# Swapping side chains on a minibinder for an ArsR family regulator

The target, a bacterial DNA-binding transcriptional regulator of the ArsR family: MTDPLSAAAEPNRRRLLQLLASGPQSVTELAGQFPVTRSAISQHLLVLAEAGLVAAEKSGRQRFYRVVPDGLRRLQAEIDRFWTAELDLLVADADELHRAGAHPPPGDPDSHDPDSHDPHSQE

The starting binder, 76 residues long: SPGEEDRETDSLAARGRELNAAFRKQFNASGKVSSELAVEIRSVVSKTLSKREKFGRKRAATLLAIQAALIDTVAE

This is the structural model for those sequences.
Amino acid sequence: MTDPLSAAAEPNRRRLLQLLASGPQSVTELAGQFPVTRSAISQHLLVLAEAGLVAAEKSGRQRFYRVVPDGLRRLQAEIDRFWTAELDLLVADADELHRAGAHPPPGDPDSHDPDSHDPHSQE
Amino acid sequence: SPGEEDRETDSLAARGRELNAAFRKQFNASGKVSSELAVEIRSVVSKTLSKREKFGRKRAATLLAIQAALIDTVAE
Repeated sequence: MTDPLSAAAEPNRRRLLQLLASGPQSVTELAGQFPVTRSAISQHLLVLAEAGLVAAEKSGRQRFYRVVPDGLRRLQAEIDRFWTAELDLLVADADELHRAGAHPPPGDPDSHDPDSHDPHSQE
Repeated sequence: SPGEEDRETDSLAARGRELNAAFRKQFNASGKVSSELAVEIRSVVSKTLSKREKFGRKRAATLLAIQAALIDTVAE
């Protein structure tokens, strides 16, 4: 089963969850609210469903998606872990590096300057 | 100044933990959270994101963006 954090990391999938807060919606209704293809939205919904965050229901010839409460509880547990365990470690590391004046050790690929981005300049 | 930013960062971390505990209590009881709590959590998330140099870069920002979306999904 896909990890809920990984499934919710993509911005369109986060927006889909927000839209579904008001109740079940069809793939067509959801896709009309994005500047991407219906097929792309359907793929996003499948990723969310594999993670247990949404569920599909058929009503006649239409497929509707809704939020799954137990999936949201799992997502909250991951966020809770961030605030109670991971954040303390990040704060402690930052304080030690700042006080010592040392550069952070290389090794984690997410360690970069704020203005560094994956290049798209070749487009 | 380093000392002032470190103290503010520790205060945000403590506030975030407090609000997340309140979120957990309300959400477990009803599957929803009050709009007042949602506003407070959005504020702490926004302030924490603005200090991304202190909290790590992309991982923390992603988790906080997910938290903001979850709040929008379950707030009354």

The site is mostly helical. The binder's first helix runs along the target from L72 to H98, its second meets target W83, L87 and V91, and its third lies across target residues from L5 to A21 and from L72 to E86.

All structures and effects on binding here are computed, not measured. Each step makes one or two swaps in the parent sequence, the best design up to that point.

## 1. A13→S and L63→E

What do A13→S and L63→E do to the strength of the complex? They are predicted to weaken it, and both are dropped.

In the parent, binder A13 touches target L87, and binder L63 rests against target L5 and F82. The variant cannot be placed reliably. Polar groups probably suit these greasy patches poorly, but neither swap can be blamed alone.

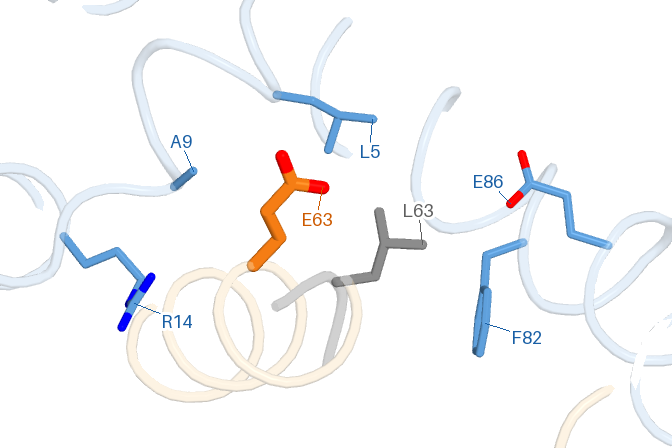
L63→E laid onto the parent's pose, with the old side chain gray, the new one orange, and target residues including L5, F82 and E86 blue. Here and below, any dashes link polar atoms that lie close in one sampled model; the text goes by what most predictions agree on, which may be fewer bonds.

## 2. L70→P

L70→P: keep or toss, binding-wise? Toss; predicted binding worsens.

Binder L70 sits against target L72 and Q76, while the proline variant has no dependable pose. Proline lacks the backbone NH that a helix needs, so it may distort the third helix as well as remove packing.

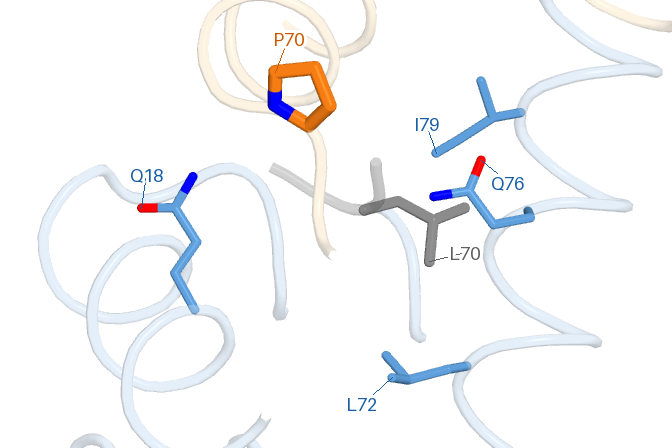
L70→P with target Q18, L72, Q76 and I79.

## 3. D6→L and D10→R

What would you expect D6→L and D10→R to do to binding, if anything? Probably strengthen it, the prediction says. Both enter the parent sequence.

The two binder aspartates lay near target D95, a like charge. Now binder L6 contacts target A94, D95 and H98, binder R10 meets target V91, and the pose shifts. Less repulsion and added packing plausibly help, though each swap's share is unknown.

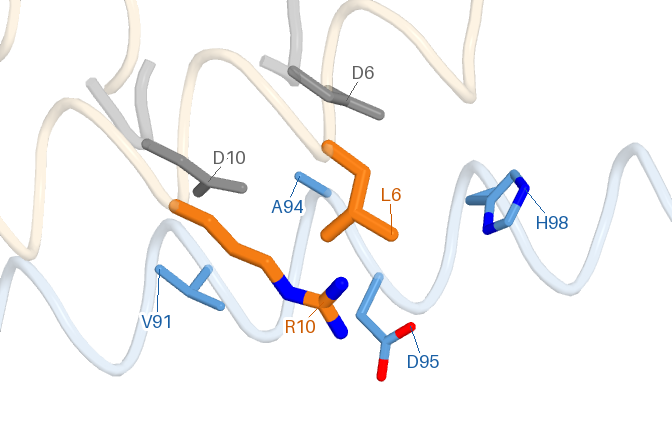
D6→L and D10→R with target V91, A94, D95 and H98.

## 4. L63→Y

With L63→Y, is binding tightened or loosened? Seemingly neither, as modelled, so the parent stands.

Binder L63 touches target F82 in the current pose, and tyrosine touches both that residue and target L5. The position appears to have room for a ring without profiting from one.

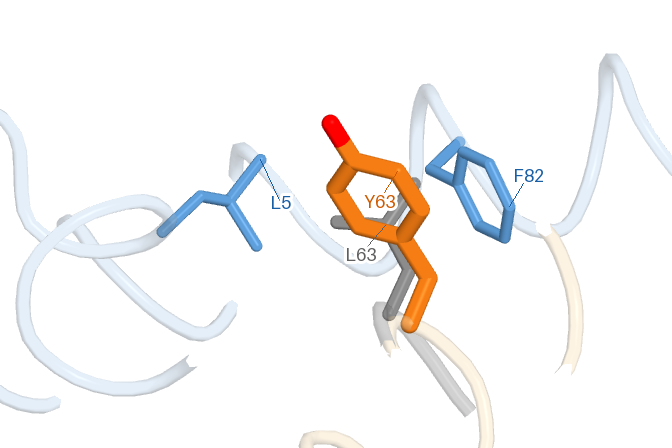
L63→Y with target L5 and F82.

## 5. F55→D and I66→Y

How do F55→D and I66→Y affect affinity? Computed affinity decreases, and neither is kept.

Binder F55 lay against target D93 and A94, where aspartate finds no lasting contact. Binder I66 nestled among target L5, A8, A9, R14, L75 and I79. Tyrosine retains target L5, A9 and I79 and hydrogen-bonds to the backbone of target S6. Lost packing at either position could be responsible.

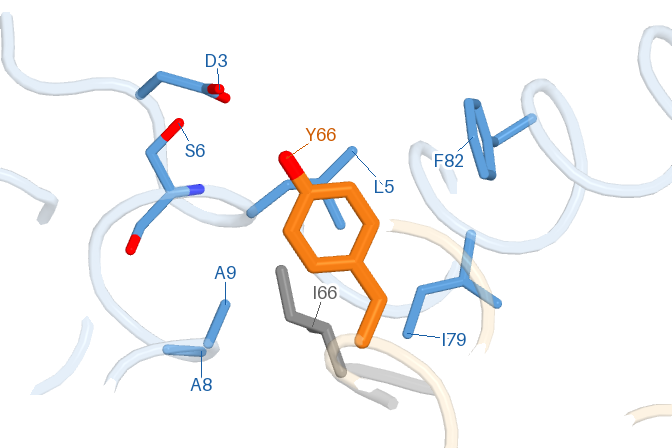
I66→Y with target residues including L5, S6, A9 and I79.

## 6. I66→E

Is I66→E bad news for binding? Yes, predicted binding suffers, so isoleucine stays.

Of isoleucine's partners, glutamate holds only target L5. A carboxylate is costly to take out of water, which probably makes it a poor match for this largely nonpolar pocket.

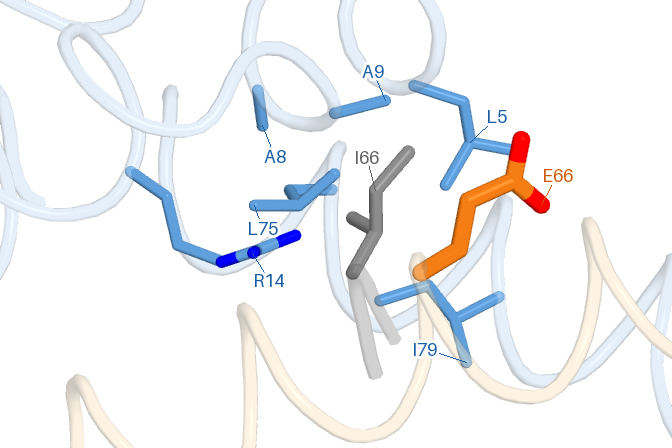
I66→E with target L5, A8, A9, R14, L75 and I79.

## 7. R57→D

What does R57→D do to the strength of the complex? Nothing notable is predicted, and the parent is unchanged.

Binder R57, in a loop, forms a salt bridge with target D93, whereas aspartate has no stable partner. Binder R52 takes up a bridge to D93, which may offset the loss.

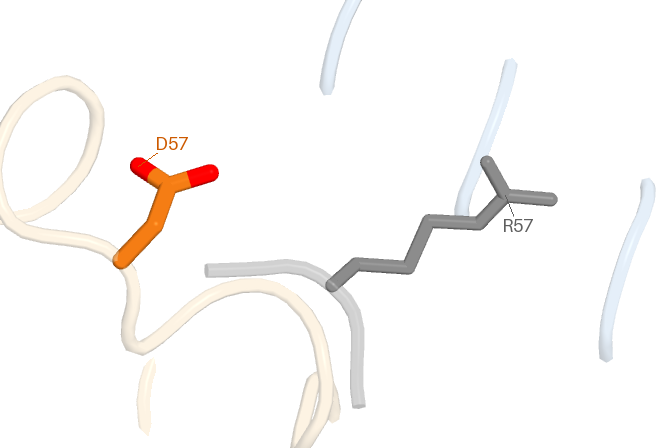
R57→D with the parent laid onto the new pose and no target residue near enough to draw.

## 8. R52→A

R52→A: keep or toss? Keep; predicted binding improves greatly.

On the binder's second helix, R52 paired with target E86 and touched target L90. Alanine gives up the salt bridge but still touches L90, which binder R57 now reaches too. A small, helix-favoring residue may let the surfaces settle together, though the contacts do not explain so large a gain.

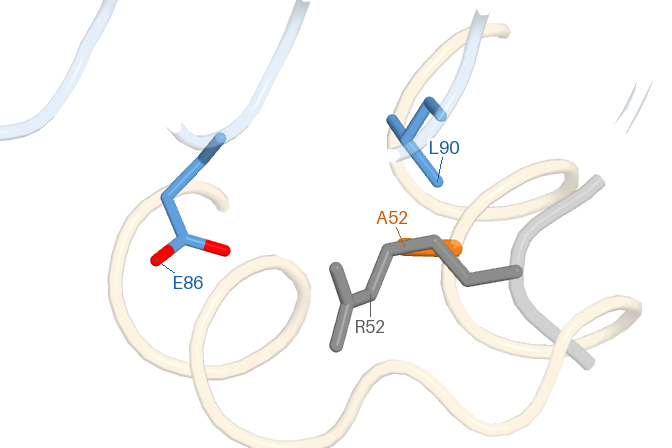
R52→A with target E86 and L90.

## 9. I66→L

What would you expect from I66→L, if anything? Much weaker binding, by the prediction. The swap is discarded.

In this parent, binder I66 contacts target A8, A9, L75 and I79. Leucine loses A9 and I79 and picks up target R14, while some first-helix contacts with target L72 and Q76 disappear. The two side chains are equal in size, so the position of the branch probably matters.

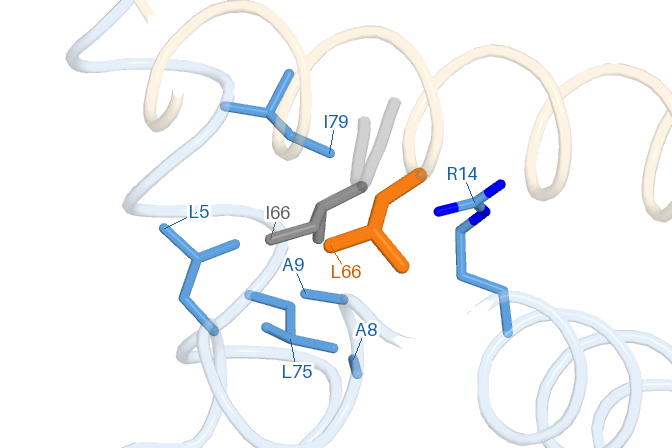
I66→L with target L5, A8, A9, R14, L75 and I79.

## 10. I66→F

With I66→F, is binding tightened or loosened? Loosened a great deal, by the look of the model, so the parent stands.

The ring keeps target L75 and I79 and reaches target L72, but leaves target A8 and A9. Hydrophobicity alone seems insufficient: none of the replacements tried holds A8, A9, L75 and I79 together as isoleucine does.

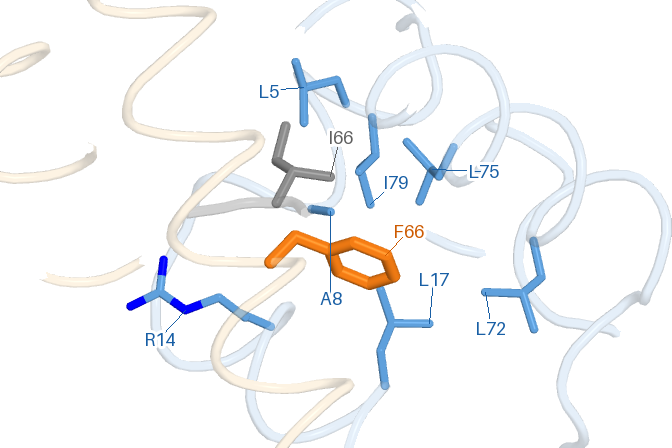
I66→F with target residues including A8, L72, L75 and I79.

## 11. N28→D

What is the effect of N28→D on affinity? None is discernible in the prediction, and the swap is not adopted.

Either residue at this first-helix position only grazes target R73, probably too lightly for the added negative charge to count.

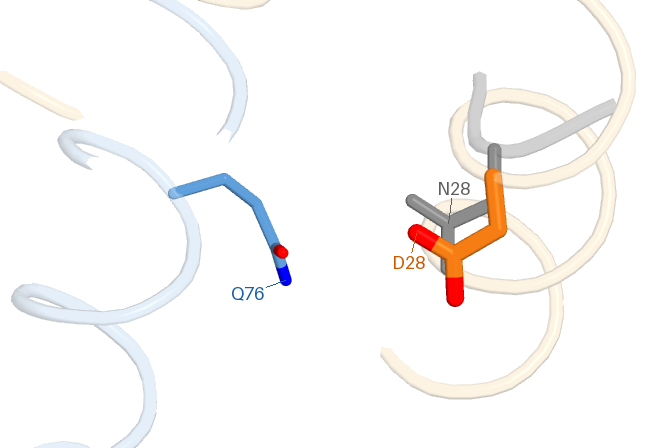
N28→D with target Q76.

## 12. P2→S and R59→G

Are P2→S and R59→G bad news for binding? Yes, modelled binding suffers, and both are dropped.

Serine keeps proline's contacts with target L97 and H98 and adds a hydrogen bond to H98. Glycine forfeits binder R59's packing against target F82 and E86 and its salt bridge to E86, and may also loosen the third helix. It is the likelier cause, though this step cannot separate the two.

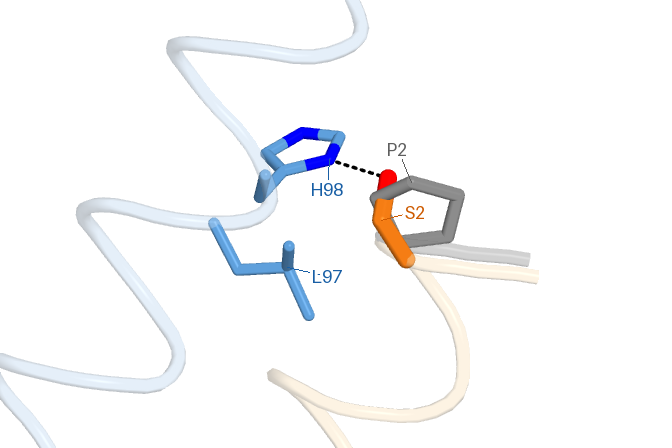
P2→S with target L97 and H98.

## 13. F27→L

What does F27→L do to the strength of the complex? It is predicted to strengthen it, and joins the parent sequence.

Binder F27 touched target L72, R73 and Q76. Leucine releases L72, keeps the others and gains a backbone hydrogen bond with R73. Hydrogen bonds also appear from binder N20 and Q67 to target Q76, and from binder N28 to target R73. The smaller side chain may let the first helix seat better.

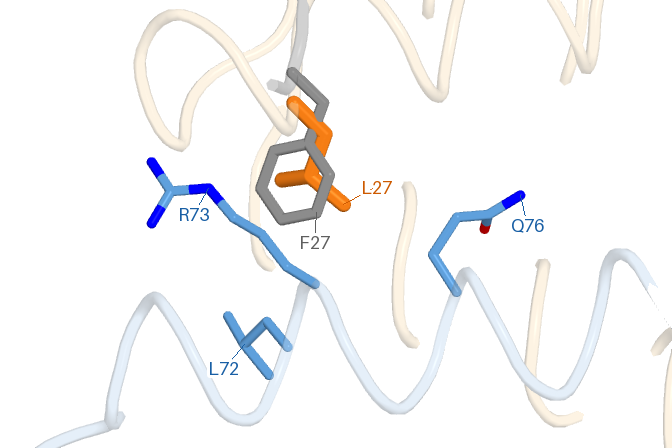
F27→L with target L72, R73 and Q76.

## 14. A13→F and L70→R

A13→F with L70→R: keep or toss? Toss; predicted binding worsens sharply.

Binder F13 extends beyond target L87 to L90 and V91, while binder T9 loses target L90. Binder R70 trades packing against target L72 and Q76 for a hydrogen bond to Q76. Crowding at the first site, lost nonpolar contact at the second, or both could account for the drop.

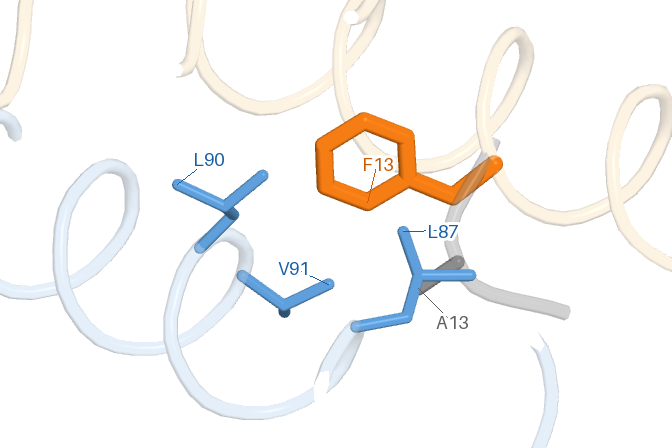
A13→F with target L87, L90 and V91.

## 15. I41→F and Q67→M

What would you expect I41→F and Q67→M to do to binding? Probably strengthen it, as computed. Both are carried forward.

Binder I41 had no consistent partner, but phenylalanine reaches from the second helix to target W83. Binder M67 gives up glutamine's hydrogen bonds to target Q76 and W83 while still lying against target I79 and W83. A more nonpolar setting for the tryptophan may be the benefit, with credit going to the pair.

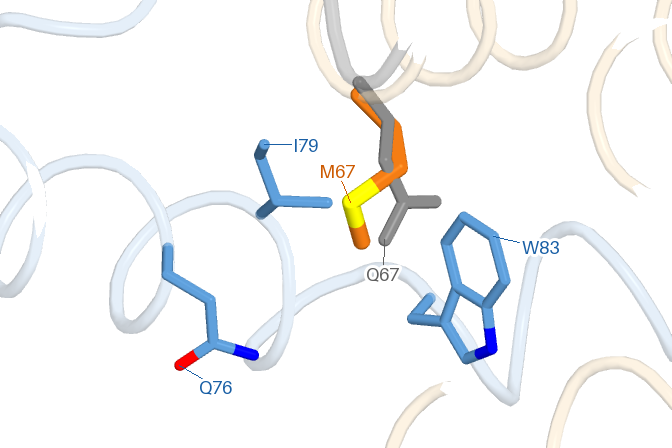
Q67→M with target Q76, I79 and W83.

## 16. P2→S

With P2→S alone, is binding tightened or loosened? Seemingly neither in the prediction, so proline stays.

Serine again touches target L97 and H98 and hydrogen-bonds to H98, while binder E5 loses target L97. Although the parent has changed since step 12, this result points to R59→G as the cause of that decline.

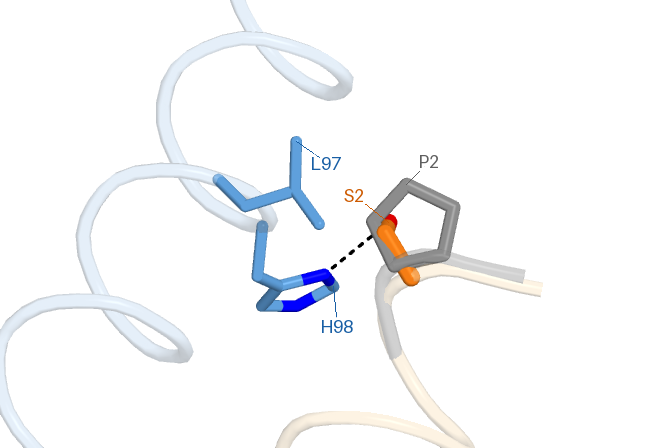
P2→S with target L97 and H98.

## What the target wants

The best design carries D6→L, D10→R, F27→L, I41→F, R52→A and Q67→M, and is predicted to bind far better than the start.

Its sequence: SPGEELRETRSLAARGRELNAAFRKQLNASGKVSSELAVEFRSVVSKTLSKAEKFGRKRAATLLAIMAALIDTVAE

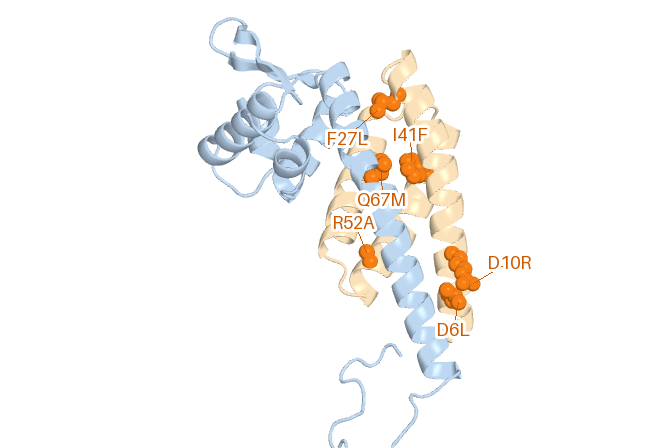
The final complex, with the target pale blue, the binder pale orange and side chains that differ from the start as orange spheres.

The predictions favor a closely fitted nonpolar face on the binder's third helix. Binder position 66 calls for isoleucine among target A8, A9, L75 and I79, where even leucine does much worse. Binder L70 suits target L72 and Q76, and binder position 63 accepts leucine or tyrosine against target F82. Binder F41 and M67 are favored together around target W83.

Elsewhere on the binder, they favor alanine at 52 against target L90, leucine at 27 beside target R73 and Q76, and probably arginine at 59 by target F82 and E86. Near target D95, the binder pair L6 and R10 is preferred to two aspartates. Binder positions 2, 28 and 57 tolerate the swaps tried.

The predictions argue against glutamate at binder position 66 and proline at 70. Paired swaps also cast doubt on acids at 55 and 63, arginine at 70, and serine or phenylalanine at 13. An extra hydrogen bond or salt bridge does not reliably raise predicted affinity here, and the fit of each side chain appears to matter more.